User: The target is the ribosomal processing cysteine protease Prp, from Bacillota.
Target sequence: MTRSKFFIRQGILVGFELRGHSGFGCFGRDIVCAAVSSAALMTANTITEIMGVPADIQEREGFLRVILTDSQANRCRDVLEGFRLHLAEMQKQYPHNIKVIYGGVTNA
Starting nanobody, numbered sequentially: QVQLQESGGGLVQPGGSLRLSCAASGRISGRYSMSWFRQAPGKEREFVAVARRSDGSTFYADSVQGRFTVSRDDAKNTVYLQMNSLKPEDTAVYYCAILERRGFVGYYTYWGQGTQVTVSA

Structure prediction before any mutation:
Amino acid sequence: MTRSKFFIRQGILVGFELRGHSGFGCFGRDIVCAAVSSAALMTANTITEIMGVPADIQEREGFLRVILTDSQANRCRDVLEGFRLHLAEMQKQYPHNIKVIYGGVTNA
Amino acid sequence: QVQLQESGGGLVQPGGSLRLSCAASGRISGRYSMSWFRQAPGKEREFVAVARRSDGSTFYADSVQGRFTVSRDDAKNTVYLQMNSLKPEDTAVYYCAILERRGFVGYYTYWGQGTQVTVSA
């Protein structure tokens, strides 16, 4: 199961975290894990490489966390909401493969 | 470990040109891109341009597209920013940064001290 958490501060998306995923950990038959990982990488790299936002990123096998300041998050509203919506719709189709939750940032 | 040295800033009249340089010293492992940012007084630091090492591509902020050109000399680990048709709104401290990719995600790991560019009549 791929676990995702979207970070919300004062009603605004400010980042996300994925666990139980990776481009390296989703090999073989887990096409949902691969799809989630691909979307997350596209989102993160759009933020850093296309929009030029120096987000706080932690990346390791099976884990990705992206955290933005309030001003950075306002600039990235569309890409973050697009990613959130994408995963929320995937959860409806694959409720046993992906879990999407919302909350605050717990570890800086 | 990695140090970035910007140079080439100065005072220039509107419509003029400047060329900035940023030399990287130290060991940079993996794939990376060299980027330019700028920060005007009282404003947030904003992206200007990037020269990617992986495929040689370049990308520009809308505000500078067509006026600025980024290029790189890999033998010298140096990136350049040619700034043409300068306007007063280009006045800022210009920073060089390295976008490093060790895994699948790029993030900014090293920043220079900045060089002042002032465009005034």
């Amino acid at each position: 199961m791929t676990r995702s958490k979207f970070f919300i501060r004062q009603g605004i998306l400010v980042g996300f975290e994925l666990r139980g995923h990776s481009g390296f950990g989703c090999f073989g038959r887990d096409i949902v894990c691969a799809a989630v990982s691909s979307a997350a990488l596209m989102t993160a790299n759009t933020i850093t490489e296309i929009m030029g936002v120096p987000a706080d990123i932690q990346e390791r096998e099976g884990f990705l966390r992206v955290i933005l300041t309030d001003s950075q998050a306002n600039r990235c509203r569309d890409v973050l909401e697009g990613f959130r919506l994408h995963l929320a719709e995937m959860q409806k189709q694959y409720p046993h493969n992906i879990k999407v939750i919302y909350g605050g940032v717990t570890n800086a | 470990q990695v140090q970035l040295q910007e140079s080439g800033g100065g005072l220039v009249q509107p419509g003029g040109s400047l060329r900035l340089s940023c030399a990287a010293s130290g060991r940079i492992s993996g794939r990376y891109s060299m980027s330019w940012f700028r920060q005007a007084p009282g404003k947030e630091r904003e992206f200007v341009a990037v020269a990617r090492r992986s495929d040689g591509s370049t990308f520009y902020a809308d505000s500078v597209q067509g006026r600025f050109t980024v290029s790189r000399d890999d033998a010298k680990n140096t990136v350049y920013l040619q700034m043409n048709s300068l306007k007063p709104e280009d006045t800022a401290v210009y920073y060089c940064a390295i976008l490093e990719r060790r895994g699948f995600v790029g993030y900014y790991t090293y920043w220079g001290q900045g060089t002042q560019v002032t465009v005034s009549a």

Model: The structures and binding effects here are model predictions, so experiments might show something different.

User: True or false: R52E with F59W would cost the binder some predicted binding.

Model: True, a great deal. In CDR2, Arg52 forms a salt bridge and a backbone hydrogen bond with target Glu49, while Phe59 rests against target Ile50. The candidate has no reliable placement. Glutamate could repel Glu49, but the two edits cannot be judged separately.

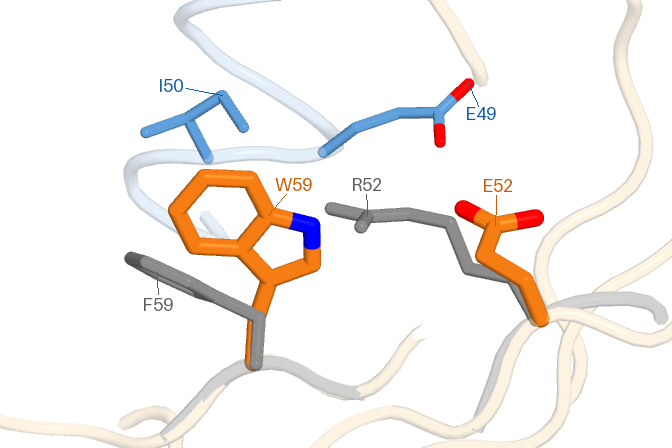
R52E and F59W overlaid on the parent's pose near target Glu49 and Ile50, with old side chains gray, new ones orange and target residues blue. Throughout, dashed lines are the polar contacts of just the one model drawn; only those that persist from model to model count as bonds in the text.

User: Would Y108Q be a predicted gain or loss?

Model: A large loss. Tyr108, in CDR3, hydrogen-bonds to the backbone of target Thr48 and lies against target Pro54. With glutamine, no dependable pose emerges, perhaps because it lacks a flat ring to lay against proline.

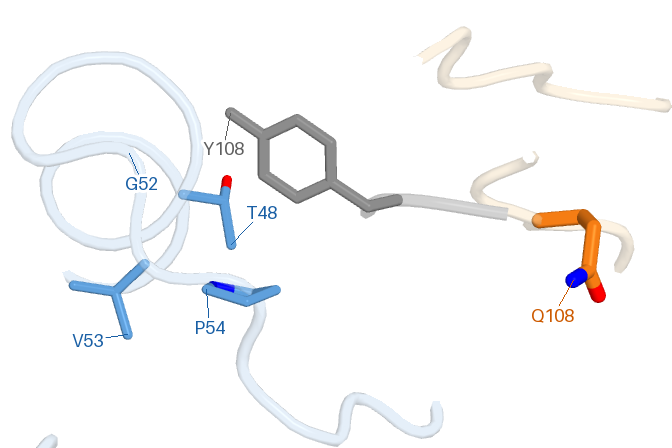
Y108Q overlaid on the parent's pose beside target Thr48, Gly52, Val53 and Pro54.

User: How would you characterise the impact of R52L with Y108L on the modelled bound state?

Model: It is greatly destabilised, and the binder's position becomes uncertain. Leucine can supply neither Arg52's charge nor Tyr108's ring and hydroxyl, so either edit could be responsible.

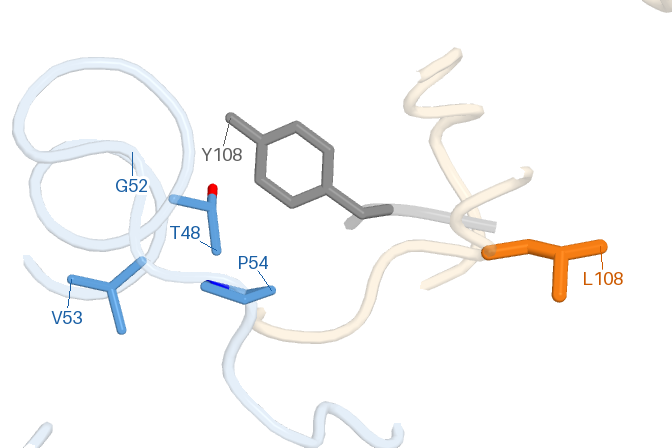
Y108L overlaid on the parent's pose near target Thr48 and Pro54.

User: Is the F59L candidate predicted to bind more strongly or more weakly than the parent?

Model: More strongly, so it becomes the parent. Leu59 sits against Ile50 on the target's helix, as phenylalanine did. An aromatic ring seems unnecessary here, though the unchanged contact does not explain the gain.

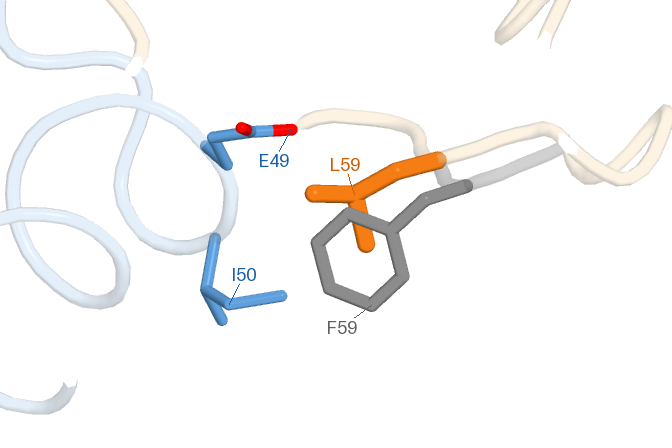
F59L beside target Glu49 and Ile50.

User: What is your verdict on G103R: a help, a hindrance, or neither?

Model: A major hindrance to predicted binding. Gly103, in CDR3, only grazes target Glu59. Arginine might seem a natural partner for that acid, yet the candidate finds no convincing pose. The loop may need glycine's flexibility or small size.

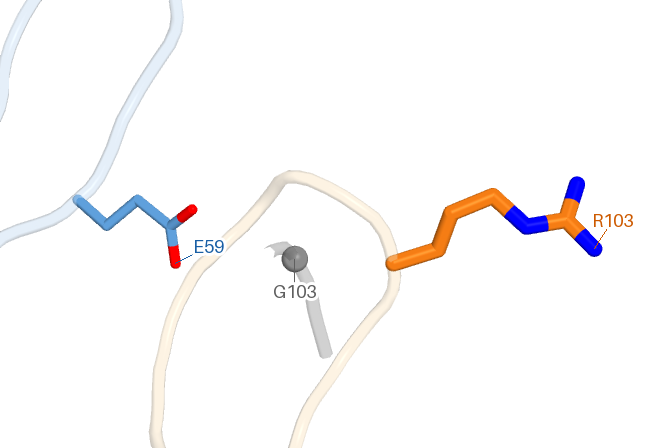
G103R overlaid on the parent's pose near target Glu59.

User: After R52N with Y108Q, does predicted binding go down?

Model: Yes, sharply, and the binder adopts a different pose. Asn52 only brushes target Thr48, and Gln108 hardly reaches target Glu59. These polar replacements reproduce neither Arg52's salt bridge nor Tyr108's contacts.

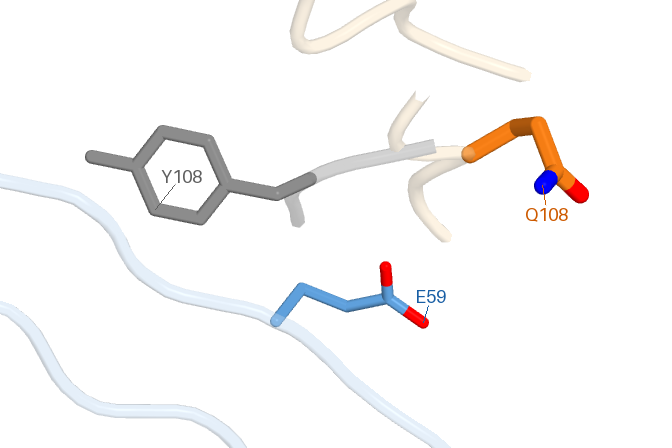
Y108Q near target Glu59, with the parent laid onto the new pose.

User: True or false: L99K with Y108L would reduce predicted binding.

Model: True, severely. Leu99, in CDR3, lies against target Glu49. Lysine could in principle pair with that acid, but the candidate cannot be placed reliably. Since Tyr108 is also replaced, this says little about lysine alone.

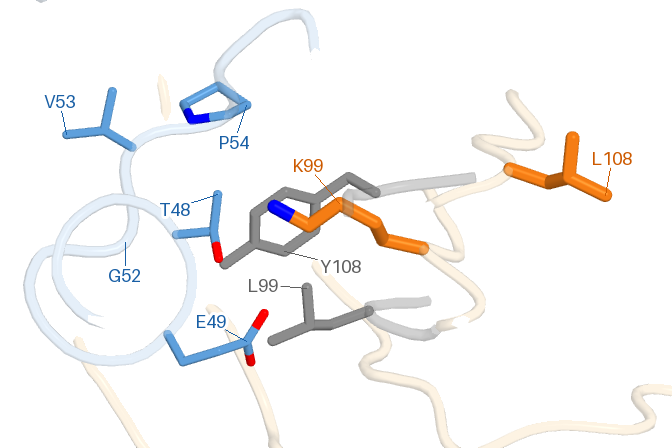
L99K and Y108L near target Thr48, Glu49 and Pro54.

User: Would L59W be a gain or a loss in the predictions?

Model: A loss. Trp59 keeps leucine's contact with target Ile50 and adds a hydrogen bond to its backbone, but the binder's framework Phe37 loses touch with target Pro54. The bulky ring may disturb the fit elsewhere.

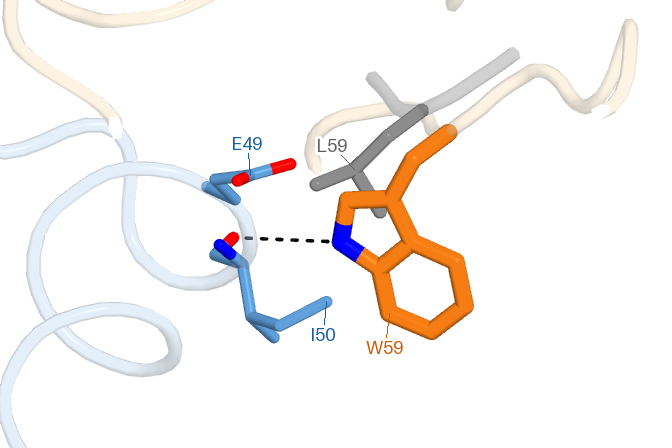
L59W beside target Glu49 and Ile50.

User: What does R101L do to the modelled bound state?

Model: It destabilises it greatly. Arg101, in CDR3, forms a salt bridge with target Glu49, which leucine scarcely reaches. Binder Leu99 and Tyr108 gain some packing, but Phe104 and Val105 lose their backbone hydrogen bonds to target Glu59, and Val105 leaves target Ala44. The edit appears to unsettle the wider loop.

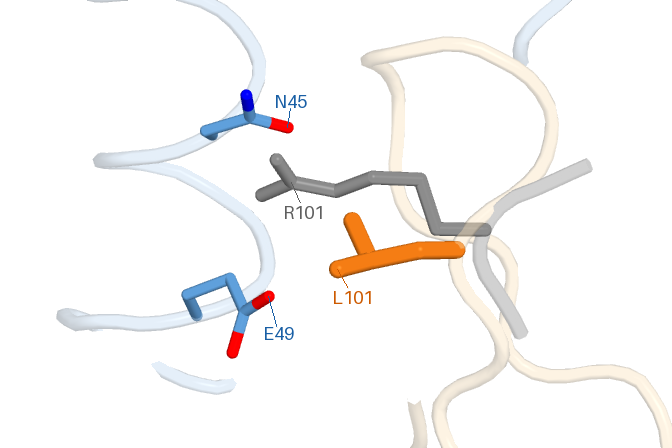
R101L near target Asn45 and Glu49.

User: Which better describes F104W with Y108W: a stronger predicted binder than the parent, or a weaker one?

Model: A much weaker one, with no trustworthy pose. Phe104, in CDR3, nestles against target Phe24 and Leu41, while its backbone hydrogen-bonds to target Asn45 and Glu59. Tryptophan keeps both edited positions aromatic but may be too large for either.

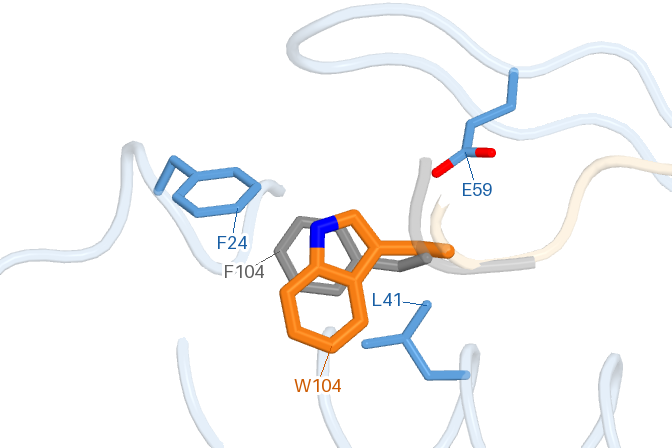
F104W near target Phe24, Leu41 and Glu59.

User: Is G106S with Y107R expected to help, hinder, or do neither?

Model: To help, and both CDR3 edits carry forward. Ser106 keeps glycine's backbone hydrogen bonds to target Asn45 and Thr48, adding packing and a hydrogen bond with target Glu49. Arg107 lies against Ile57 on the target's strand, as tyrosine did, and also hydrogen-bonds to its backbone. Binder Tyr108 gains contact with target Val53. Either edit, or both, could supply the benefit.

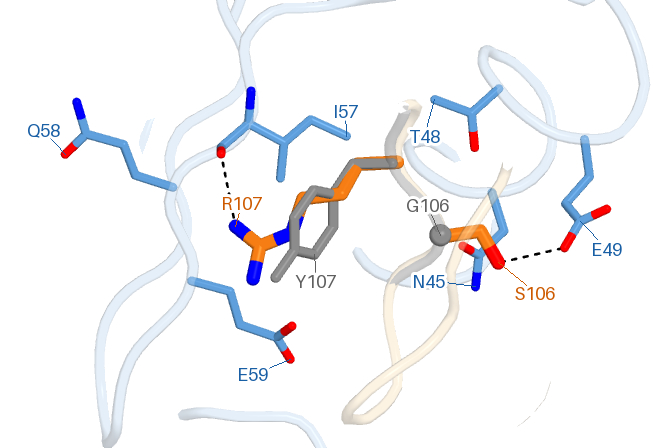
G106S and Y107R near target Asn45, Thr48, Glu49 and Ile57.

User: Does predicted binding fall after F104I?

Model: Yes, it falls. Ile104 retains the contact with target Leu41 and the backbone hydrogen bond to target Asn45, but loses target Gly23 and Phe24. Hydrophobicity alone seems insufficient without phenylalanine's reach.

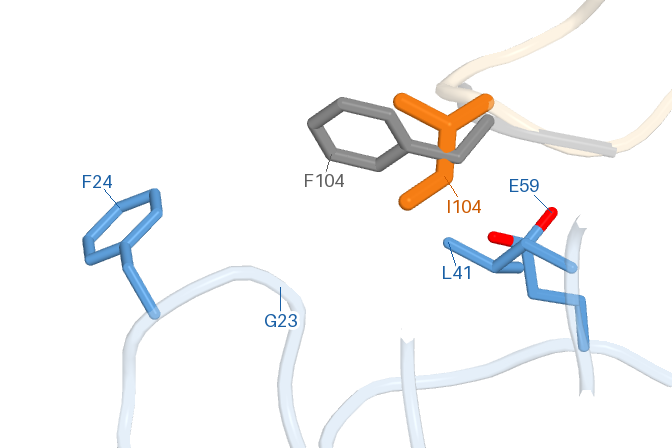
F104I near target Gly23, Phe24, Leu41 and Glu59.

User: True or false: S106L would cost some predicted binding.

Model: True, a lot. Leu106 keeps the backbone hydrogen bonds and presses against target Asn45 and Glu49, but lacks serine's hydrogen bond to Glu49. Binder Arg52 gains packing on Glu49, while Arg101 loses its salt bridge and Phe104 its bond to Asn45. Leucine probably crowds this polar spot.

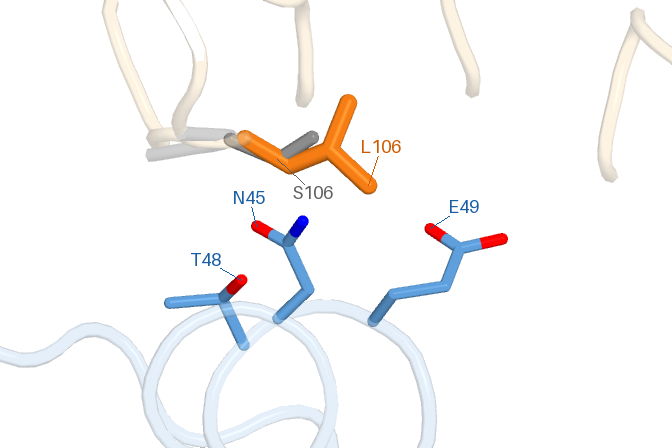
S106L beside target Asn45, Thr48 and Glu49.

User: Would S33V with R101V be a predicted gain or loss?

Model: A large loss. Position 33, in CDR1, has no consistent target contact before or after. Val101 gives up the salt bridge and only skims target Glu49. That echoes R101L, although S33V could contribute indirectly.

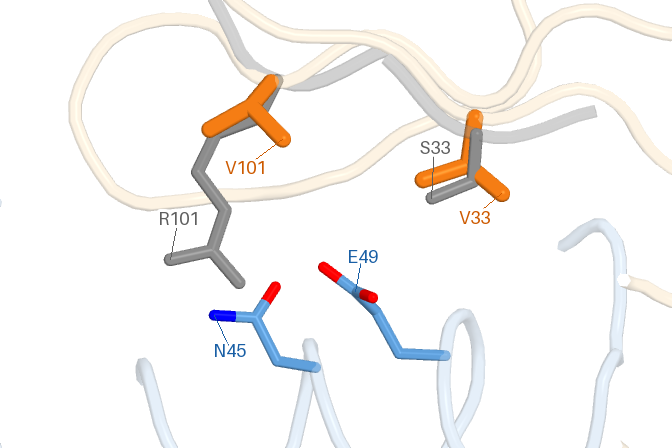
S33V and R101V, with target Asn45 and Glu49.

User: How does Y108S affect the modelled bound state?

Model: It destabilises it severely, leaving the pose unresolved. In this parent, Tyr108 spans target Thr48, Val53 and Pro54. Serine retains a hydroxyl but is probably too short to cover that surface.

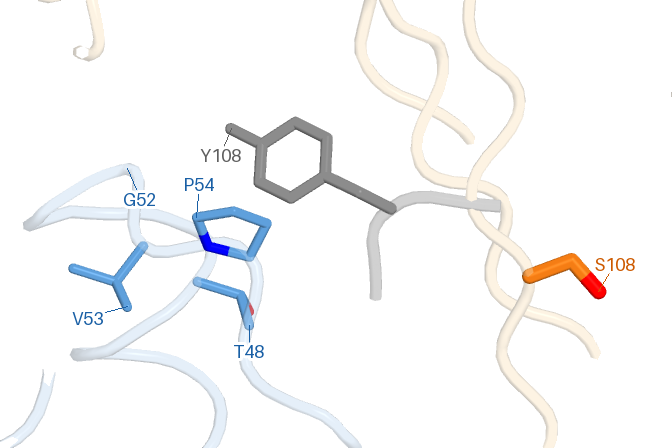
Y108S overlaid on the parent's pose near target Thr48, Val53 and Pro54.

User: Is L99Y with S106P predicted to be stronger or weaker than the parent?

Model: Far weaker, with no credible placement. Tyrosine adds bulk where Leu99 fits against target Thr48 and Glu49. Proline removes Ser106's hydroxyl and backbone NH and constrains the loop. Either change could break the fit.

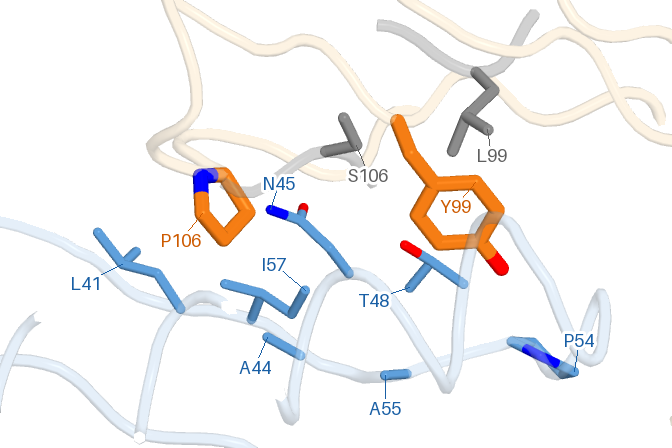
L99Y and S106P near target Asn45, Thr48, Pro54 and Ile57.

User: What is your verdict on L59R with R107I?

Model: A predicted help, giving a new parent. Arg59 keeps the contact with target Ile50 and adds a hydrogen bond to its backbone. Trp59 made that bond too and fared worse, so arginine's slim, flexible chain may fit more easily. Ile107 stays against target Ile57 but gives up the backbone bond, and binder Arg101 loses its salt bridge. The gain cannot be assigned to either edit alone.

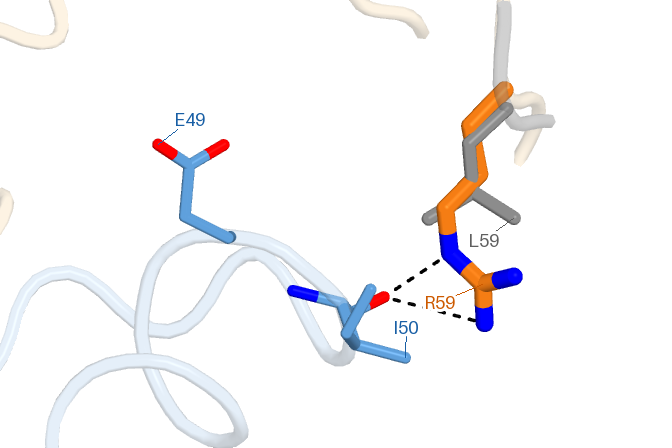
L59R beside target Glu49 and Ile50.

User: Which design is best overall?

Model: That last candidate, carrying F59R, G106S and Y107I relative to the start. It is predicted to bind far better than the starting nanobody, with a confidently modelled interface.

Its sequence is: QVQLQESGGGLVQPGGSLRLSCAASGRISGRYSMSWFRQAPGKEREFVAVARRSDGSTRYADSVQGRFTVSRDDAKNTVYLQMNSLKPEDTAVYYCAILERRGFVSIYTYWGQGTQVTVSA

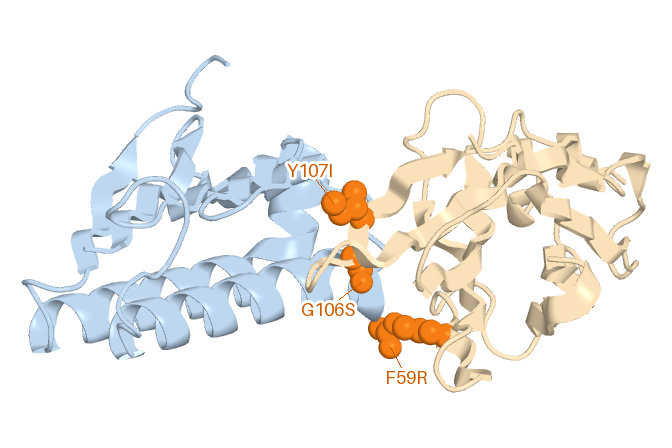
The final complex, with the target pale blue, the binder pale orange and side chains that differ from the start as orange spheres.

User: What does this target want from a binder?

Model: The predictions favor polar partners along the target's Asn45 to Ile50 helix, with hydrophobic cover alongside. Binder Arg52 pairs with target Glu49, though it is never edited alone. A small residue at 106, serine in the best design, bonds to the same helix. Against target Ile50, leucine or arginine suits position 59.

They also favor binder Phe104 by target Leu41, and Tyr108 across target Thr48, Val53 and Pro54. Binder Leu99 lies against the helix, while Val105 and position 107 cover target Ile57, with 107 accepting varied side chains that offer nonpolar surface. In the framework, Phe37, Phe47 and Trp111 meet the target's Gly52 to Pro54 loop, and Glu44 bonds to target Ser71.

The predictions favor keeping binder Gly103 and Arg101, even though the latter's salt bridge is absent from the best design. They argue against tryptophan at 59, aliphatic replacements at 101, isoleucine at 104, bulk at 106 and, most consistently, replacing Tyr108.